Client: My target is an adhesin from Neisseria, possibly just one domain of it. What is the binding site like?

Consultant: It is mostly loops, with some strand and helix, and it is rich in acidic side chains.

Client: The target sequence is MIAACATHIPASGFYADESYAKRSEGYDWVGIDIAQIDREHYRVTVNSRSDTNRPTCSGNFTARVVGRDTLQVDSEQGPFQLVFGKDSLTIDSEEDDRILYYFCRGGASLIGEYHKFR
My starting nanobody is QVQLVESGGRLVQTGGSLRLSCAASGDLSSVSRYGWFRQAPGKEREFVAAINLIKGKTYYADSVAGRFTISRDNAKNTVALQMNSLKPEDTAIYYCAARLRGLAGPSAYYWGQGTQVTVSS

Predicted structure:
């Protein structure tokens, strides 16, 4: 019996933008690490290329399971969501795109689809 | 491939108004958002305003909310930024950007060359 597939969210994983595969060529990239804390909570860590001393995006959040494939982060700037697919996650905010620019520099944002690497 | 060309930047007085325009061309079928960003001397490029074509909504940085308005003319594939009540702090190179649907990270953007806005006291 599958436990209702109550979540399709892996217990851990690393997801990154398409430039991550080219990181050895010097491309800038953003990656999202997830690690389950308990049944309903995850640690979500935003990483970027670290060799520049000032990462493009950064963040460390506690997220709540709010659906079978969805985590929600209640940041100080407002809520945003991570929606999981088979080998991807998509970051978006139902209320306000602006929130997703706050955690990034240079006009970058957390918005978009990240692909699983681990 | 998306090309973006900004125009309209110039010198204006504090309290004045200015309208920037951005002409978009190329394959626009995957563009999900247009935006304006700015970079002041010695500072990093920062978000100013965006229009989300999927949700039909506009968004503004706190520093410009109530003073700037982003709009789009679908017929001409142009994006405009109306800037009112300008302050010296608004002095910057303003960049138009297009963000593609489905991508994440810095590579999801196409950028224009920038247009200089200078606000004098």
């Amino acid at each position: 019996m599958i436990a209702a597939c109550a979540t399709h969210i892996p217990a851990s994983g690393f997801y990154a933008d398409e430039s991550y595969a080219k990181r050895s060529e010097g491309y800038d990239w953003v990656g999202i690490d997830i690690a389950q804390i308990d049944r309903e909570h995850y640690r979500v860590t935003v990483n970027s290329r670290s060799d520049t001393n000032r990462p493009t995006c950064s963040g460390n959040f506690t997220a709540r399971v709010v659906g079978r494939d969805t985590l929600q982060v209640d940041s100080e700037q407002g809520p945003f969501q991570l929606v999981f697919g088979k080998d991807s996650l998509t970051i978006d905010s139902e209320e306000d795109d602006r929130i997703l620019y706050y955690f990034c520099r240079g006009g970058a944002s957390l918005i978009g689809e990240y692909h699983k690497f681990r | 491939q998306v090309q973006l060309v900004e125009s309209g930047g110039r010198l204006v007085q504090t309290g004045g108004s200015l309208r920037l325009s951005c002409a978009a061309s190329g394959d626009l079928s995957s563009v999900s958002r247009y935006g304006w960003f700015r970079q002041a001397p010695g500072k990093e490029r920062e978000f100013v305003a965006a229009i989300n074509l999927i949700k039909g909504k506009t968004y503004y940085a706190d520093s410009v909310a109530g003073r700037f308005t982003i709009s789009r003319d679908n017929a001409k594939n142009t994006v405009a930024l109306q800037m009112n009540s300008l302050k010296p702090e608004d002095t910057a190179i303003y960049y138009c950007a297009a963000r593609l649907r489905g991508l994440a990270g810095p590579s999801a953007y196409y950028w224009g060359q920038g247009t200089q806005v200078t606000v004098s006291s």
How do they meet?

Consultant: Numbering each chain sequentially, the binder's CDR1 and CDR2 face target D92, D96 and D97, while CDR3 lies along target I111 to Y114. The framework joins in, with binder E44 pairing with target R54 and R105, and binder D62 with target R98. All the structures and outcomes here come from computation, and none is measured.

Client: Take the binder substitution G105V, in CDR3. The glycine only grazes target D17, V30 and I111.

Consultant: That candidate is far inferior to the start by the score, with no reliable placement on the target. Valine may not fit the space, or the loop may need a backbone shape that only glycine adopts easily.

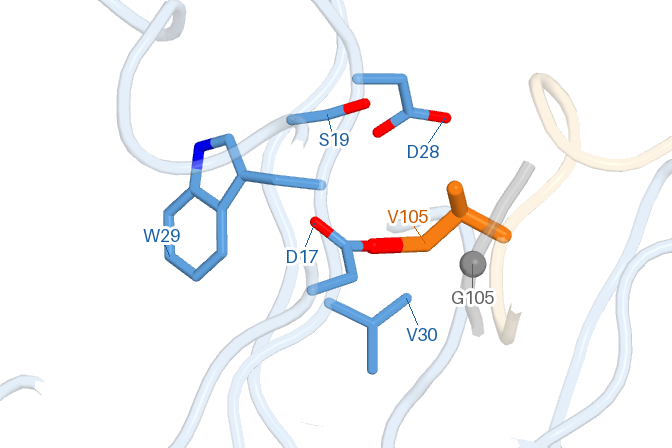
G105V near target D17, D28 and V30, with the old side chain gray, the new one orange and target residues blue. Throughout, dashed lines are the polar contacts of just the one model drawn; only those that persist from model to model count as bonds in the text.

Client: What about Y59N/L103R/S107A? In CDR2, Y59 rests on target D96 and D97. In CDR3, L103 and S107 both brush target E18, among other residues.

Consultant: This is superior by the score and becomes the best design so far. N59 hydrogen-bonds to target D96 and the D97 backbone, R103 forms a salt bridge with E18, and A107 packs against E18. A positive charge beside that glutamate plausibly helps, though the three substitutions share the credit.

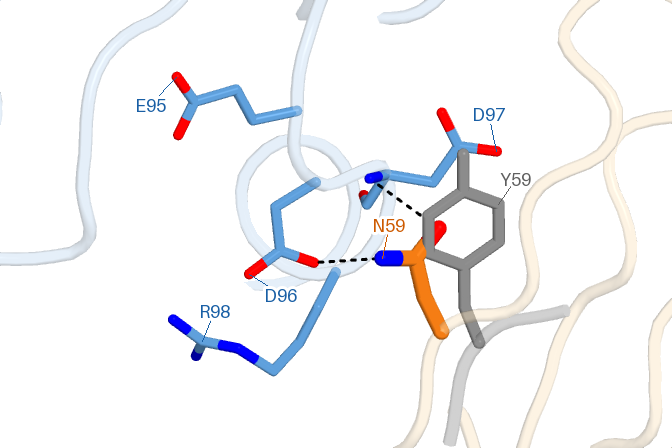
Y59N beside target D96, D97 and R98.

Client: From there, N59Y/A104S/P106S? N59 has those hydrogen bonds, A104 nestles against target G112, E113 and Y114, and P106 skims D17 and D28.

Consultant: By the score it is far inferior, and no convincing complex emerges. The serines may disturb CDR3's fit and stiffness, but I cannot single out one substitution.

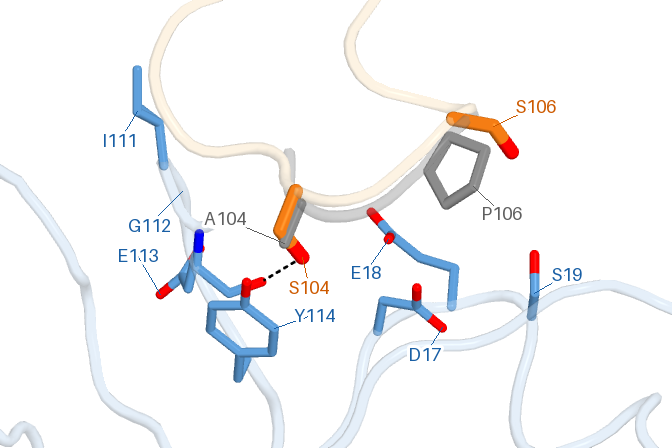
A104S and P106S with target D17, G112, E113 and Y114.

Client: And R33Y, in CDR1? The arginine forms salt bridges with target D92 and D97 and leans on I111.

Consultant: It is inferior to the best design so far by the score. Tyrosine packs and hydrogen-bonds with target Y101, but the salt bridges go, and binder N59 loses target D96. The lost charge or the bulky ring could be responsible.

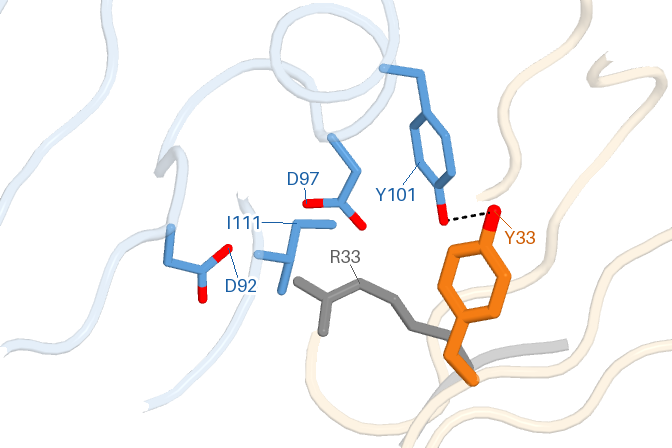
R33Y among target D92, D97, Y101 and I111.

Client: Suppose we take N59H/R99V/A104Q. N59 contacts target D96 and D97, and A104 the G112 to Y114 stretch. R99, in CDR3, lies on target I111 and hydrogen-bonds to its backbone.

Consultant: The candidate is far inferior by the score, without a dependable binding position. Valine's side chain cannot make that hydrogen bond, and glutamine may crowd the alanine's spot, though both are inferences.

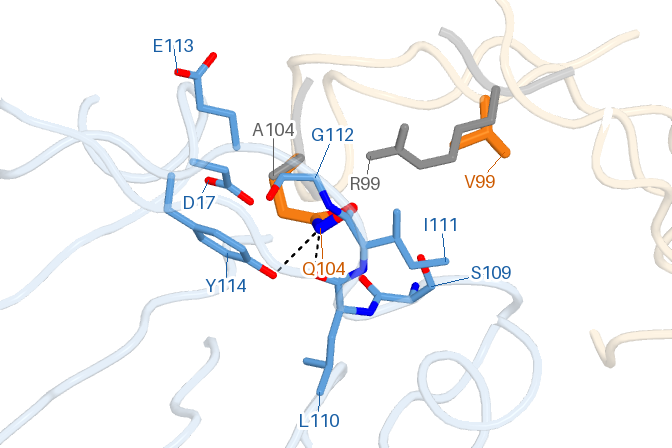
A104Q and R99V near target I111, G112, E113 and Y114.

Client: How does N52Q/R99S/G102A fare? N52 in CDR2 is just touching target D97, R99 holds I111, and G102 in CDR3 grazes E113.

Consultant: It is far inferior by the score, and its placement is uncertain. Serine is probably too short to replace R99 against target I111, but the other substitutions may contribute.

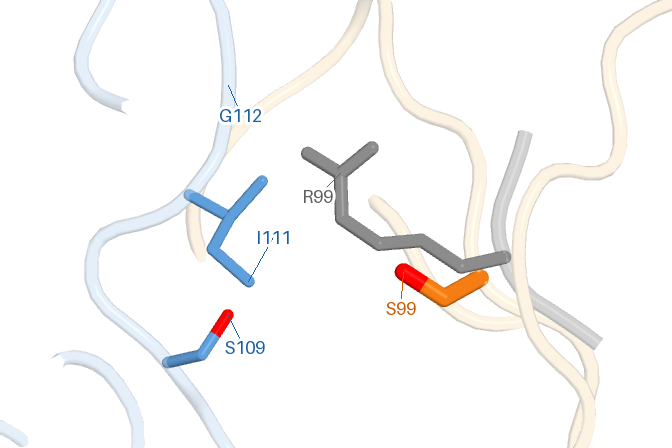
R99S beside target S109, I111 and G112.

Client: What of R103P alone, where the arginine pairs with target E18?

Consultant: By the score, that is inferior. Proline only brushes target I111 to E113, and binder A107 comes off E18. Binder G102 and A104 gain backbone hydrogen bonds with target E113, which apparently do not make up for the salt bridge.

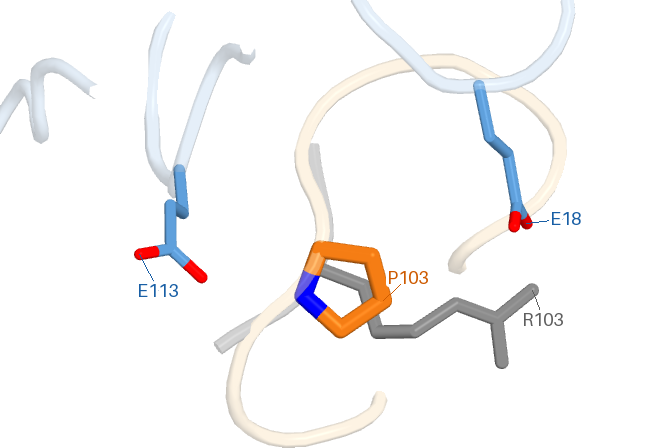
R103P with target E18 and E113.

Client: And G102V, at the glycine that grazes target E113?

Consultant: This candidate is inferior by the score, although valine packs on target E113 and makes a backbone hydrogen bond with it. The contacts do not explain the result; strain in the loop is one possibility.

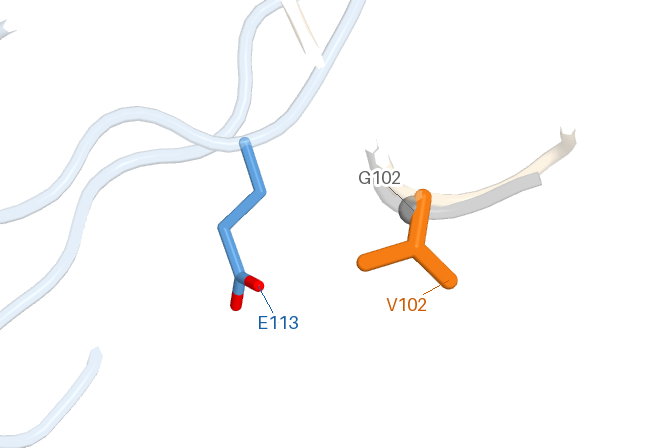
G102V next to target E113.

Client: Consider R33Y/A104V. R33 bridges to target D92 and D97, and A104 sits against G112 to Y114.

Consultant: The pair is far inferior by the score and cannot be placed with confidence. R33Y alone costs less and still yields a complex, so A104V accounts for the extra damage in this pairing. A branched side chain probably does not fit against that stretch.

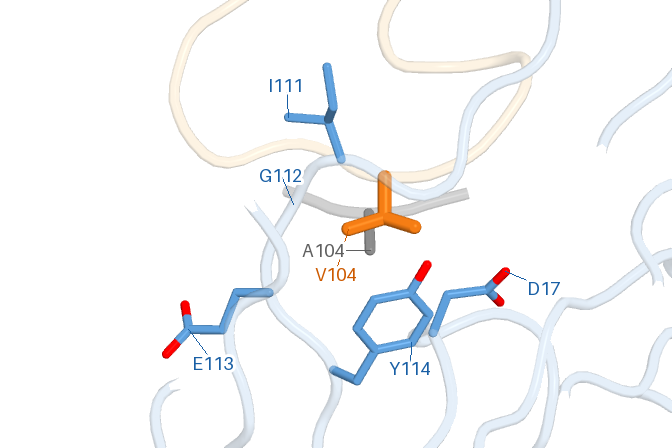
A104V against target G112, E113 and Y114.

Client: What does K55L do in CDR2? The lysine pairs with target D92 and hydrogen-bonds to the S93 backbone.

Consultant: It is inferior by the score. Leucine merely rests on target E94, and binder N59 loses its hydrogen bond to D96. This acidic edge seems to suit a charged hydrogen-bond donor better than a hydrocarbon.

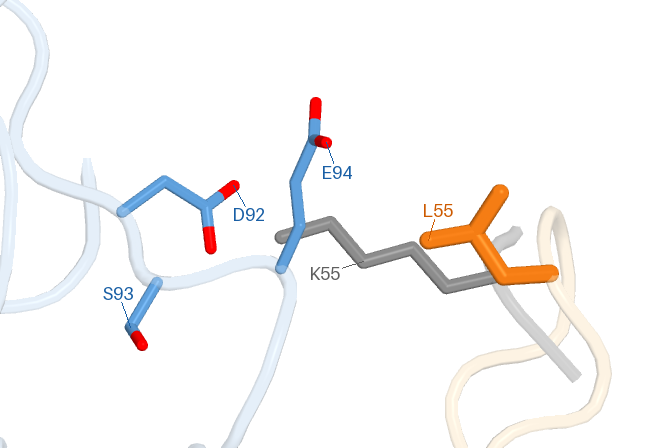
K55L near target D92, S93 and E94.

Client: How about Y109L in CDR3? The tyrosine packs on target Y101 and hydrogen-bonds to target S109.

Consultant: That is superior by the score, so we carry it forward. Leucine makes only faint contact with target G107, while binder R99 takes over hydrogen bonding to target S109. The smaller side chain may let R99 settle in, even though binder R45 loses a backbone hydrogen bond to target G107.

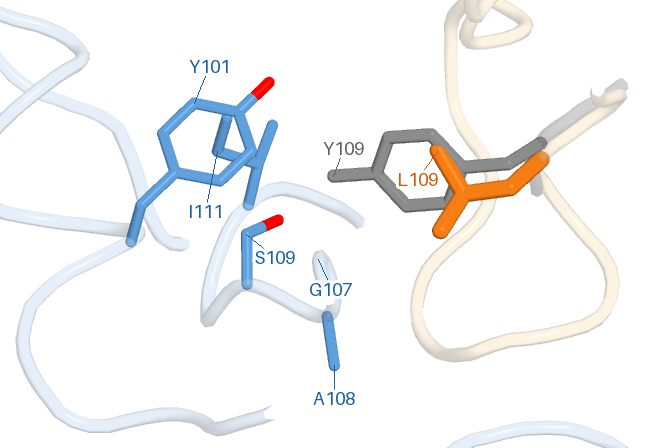
Y109L with target Y101, G107 and S109.

Client: On that design, R99F/R103E/P106S? R99 holds target S109 and I111, R103 pairs with E18, and P106 rests on D28.

Consultant: By the score it is far inferior, with no trustworthy arrangement of the chains. Glutamate would likely repel target E18, and phenylalanine cannot supply R99's hydrogen bonds, but their effects are not separable.

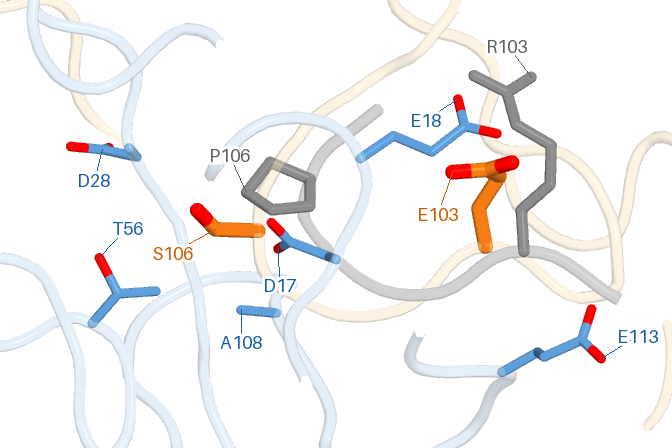
P106S and R103E near target D17, E18 and D28.

Client: And R33K/R99L/G102R? R33 pairs with target D92 and D97, R99 binds S109 and I111, and G102 skims E113.

Consultant: It is far inferior by the score, and the model finds no firm docking. Net charge is unchanged, so lost hydrogen bonds at binder position 99 or crowding at 102 seem likelier causes.

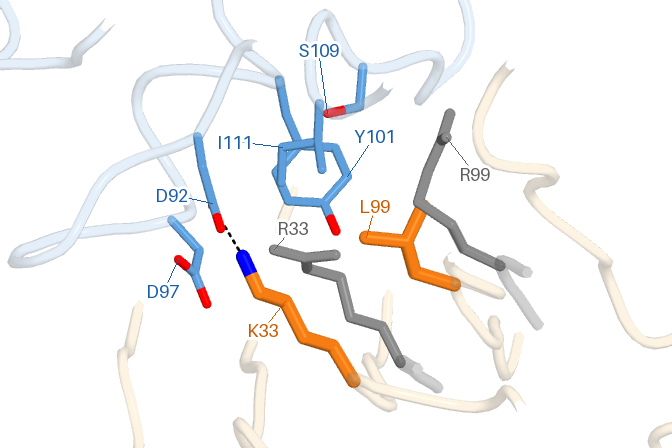
R33K and R99L with target D92, D97, S109 and I111.

Client: What happens with R33M/N59Y? R33 has its salt bridges to target D92 and D97, and N59 hydrogen-bonds to D96 and the D97 backbone.

Consultant: This is superior by the score and is now the best design so far. M33 lightly touches target D97, Y101 and I111, while Y59 spreads over D96, D97 and R98. Binder K55 regains a salt bridge it has with D97 in the starting design, and binder Y60's backbone hydrogen-bonds to R98. Neither substitution is isolated, but R33's charge is dispensable here, perhaps because K55 covers both aspartates.

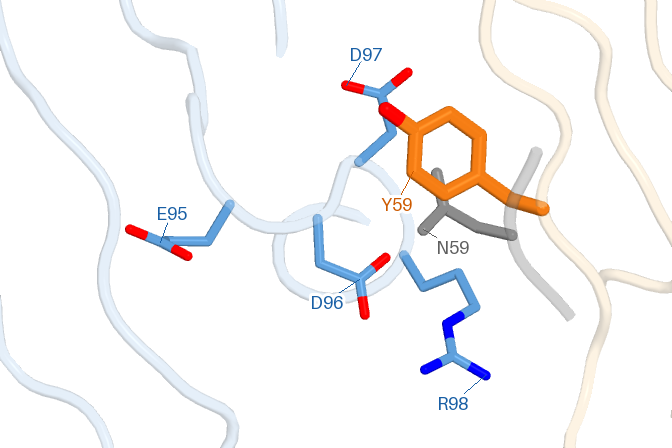
N59Y beside target D96, D97 and R98.

Client: Then R103L, replacing the arginine paired with target E18?

Consultant: The candidate is inferior by the score. Leucine still packs on target E18 but cannot form the salt bridge. Together with R103P, this suggests that the charge itself matters.

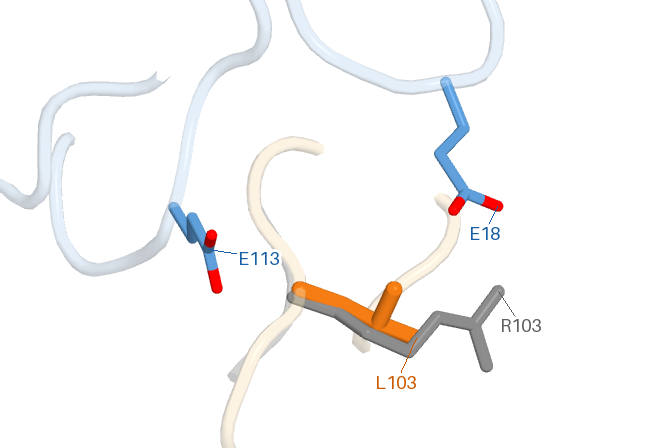
R103L with target E18 and E113.

Client: What about R99L/R103E/G105S? R99 holds target S109 and I111, R103 pairs with E18, and G105 grazes D17, V30 and I111.

Consultant: That is far inferior by the score and gives no credible complex. Lost hydrogen bonds, repulsion from target E18 and a side chain in place of glycine could each contribute.

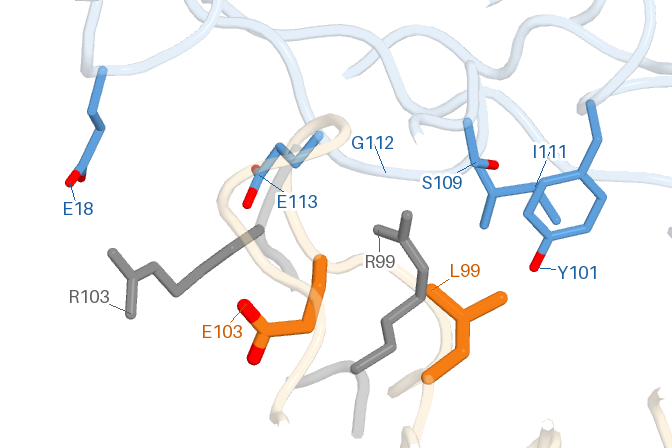
R99L and R103E near target E18, S109 and I111.

Client: And N52E/Y59I/R99D? N52 hydrogen-bonds to target D97, Y59 covers D96 to R98, and R99 holds S109 and I111.

Consultant: By the score it is far inferior, with the binding position unresolved. It brings two carboxylates to an acidic site, one beside target D97, so repulsion is a reasonable suspicion.

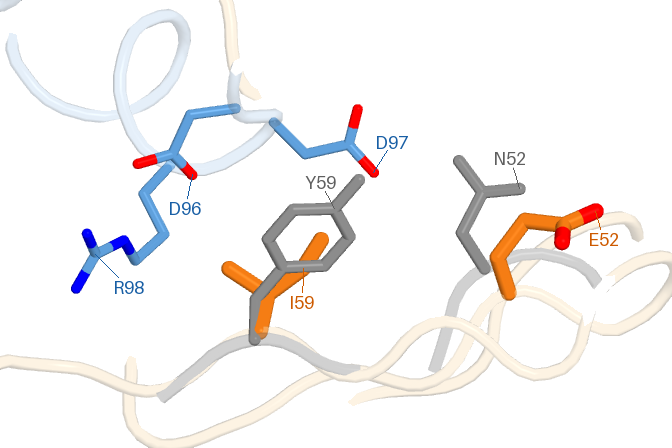
Y59I and N52E near target D96, D97 and R98, with the variant laid onto the earlier design's pose.

Client: Which design is best overall?

Consultant: The one carrying R33M/L103R/S107A/Y109L, with position 59 back to tyrosine. It is far superior to the start by the score, and its interface is predicted with confidence. Its sequence is QVQLVESGGRLVQTGGSLRLSCAASGDLSSVSMYGWFRQAPGKEREFVAAINLIKGKTYYADSVAGRFTISRDNAKNTVALQMNSLKPEDTAIYYCAARLRGRAGPAALYWGQGTQVTVSS

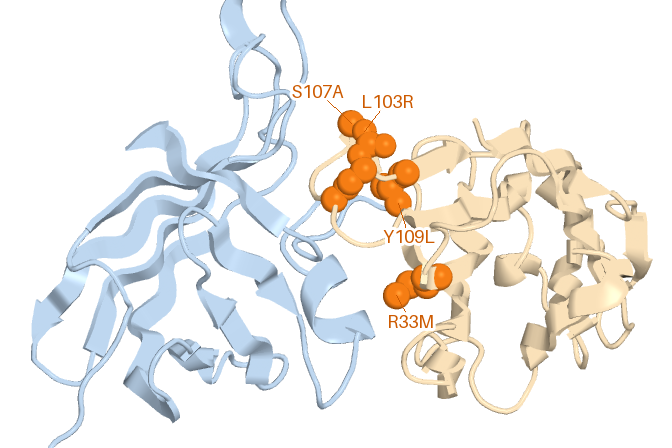
The whole final complex, with the target pale blue, the binder pale orange and side chains that differ from the start as orange spheres.

Client: So what does this target want from a binder?

Consultant: The predictions favor positive charges at specific places: binder K55 against target D92 and D97, and binder R103 against target E18. They also favor keeping R99, which reaches target S109 and I111. Every candidate lacking it is far inferior by the score, though each has other substitutions too.

In CDR3, they favor glycine at binder positions 102 and 105, alanine at 104, and leucine over tyrosine at 109. Methionine at 33 works together with tyrosine at 59, with N52 hydrogen-bonding to target D97. The framework contacts persist, untested by substitution: binder E44 and D62 pair with target arginines, F37 packs on target Y101, and R45 holds target G106.

The predictions argue against valine at binder positions 102, 104 and 105, tyrosine at 33, uncharged residues at 55 or 103 and, less certainly, new acidic side chains facing the target's own. Extra contacts alone do not guarantee better predicted binding.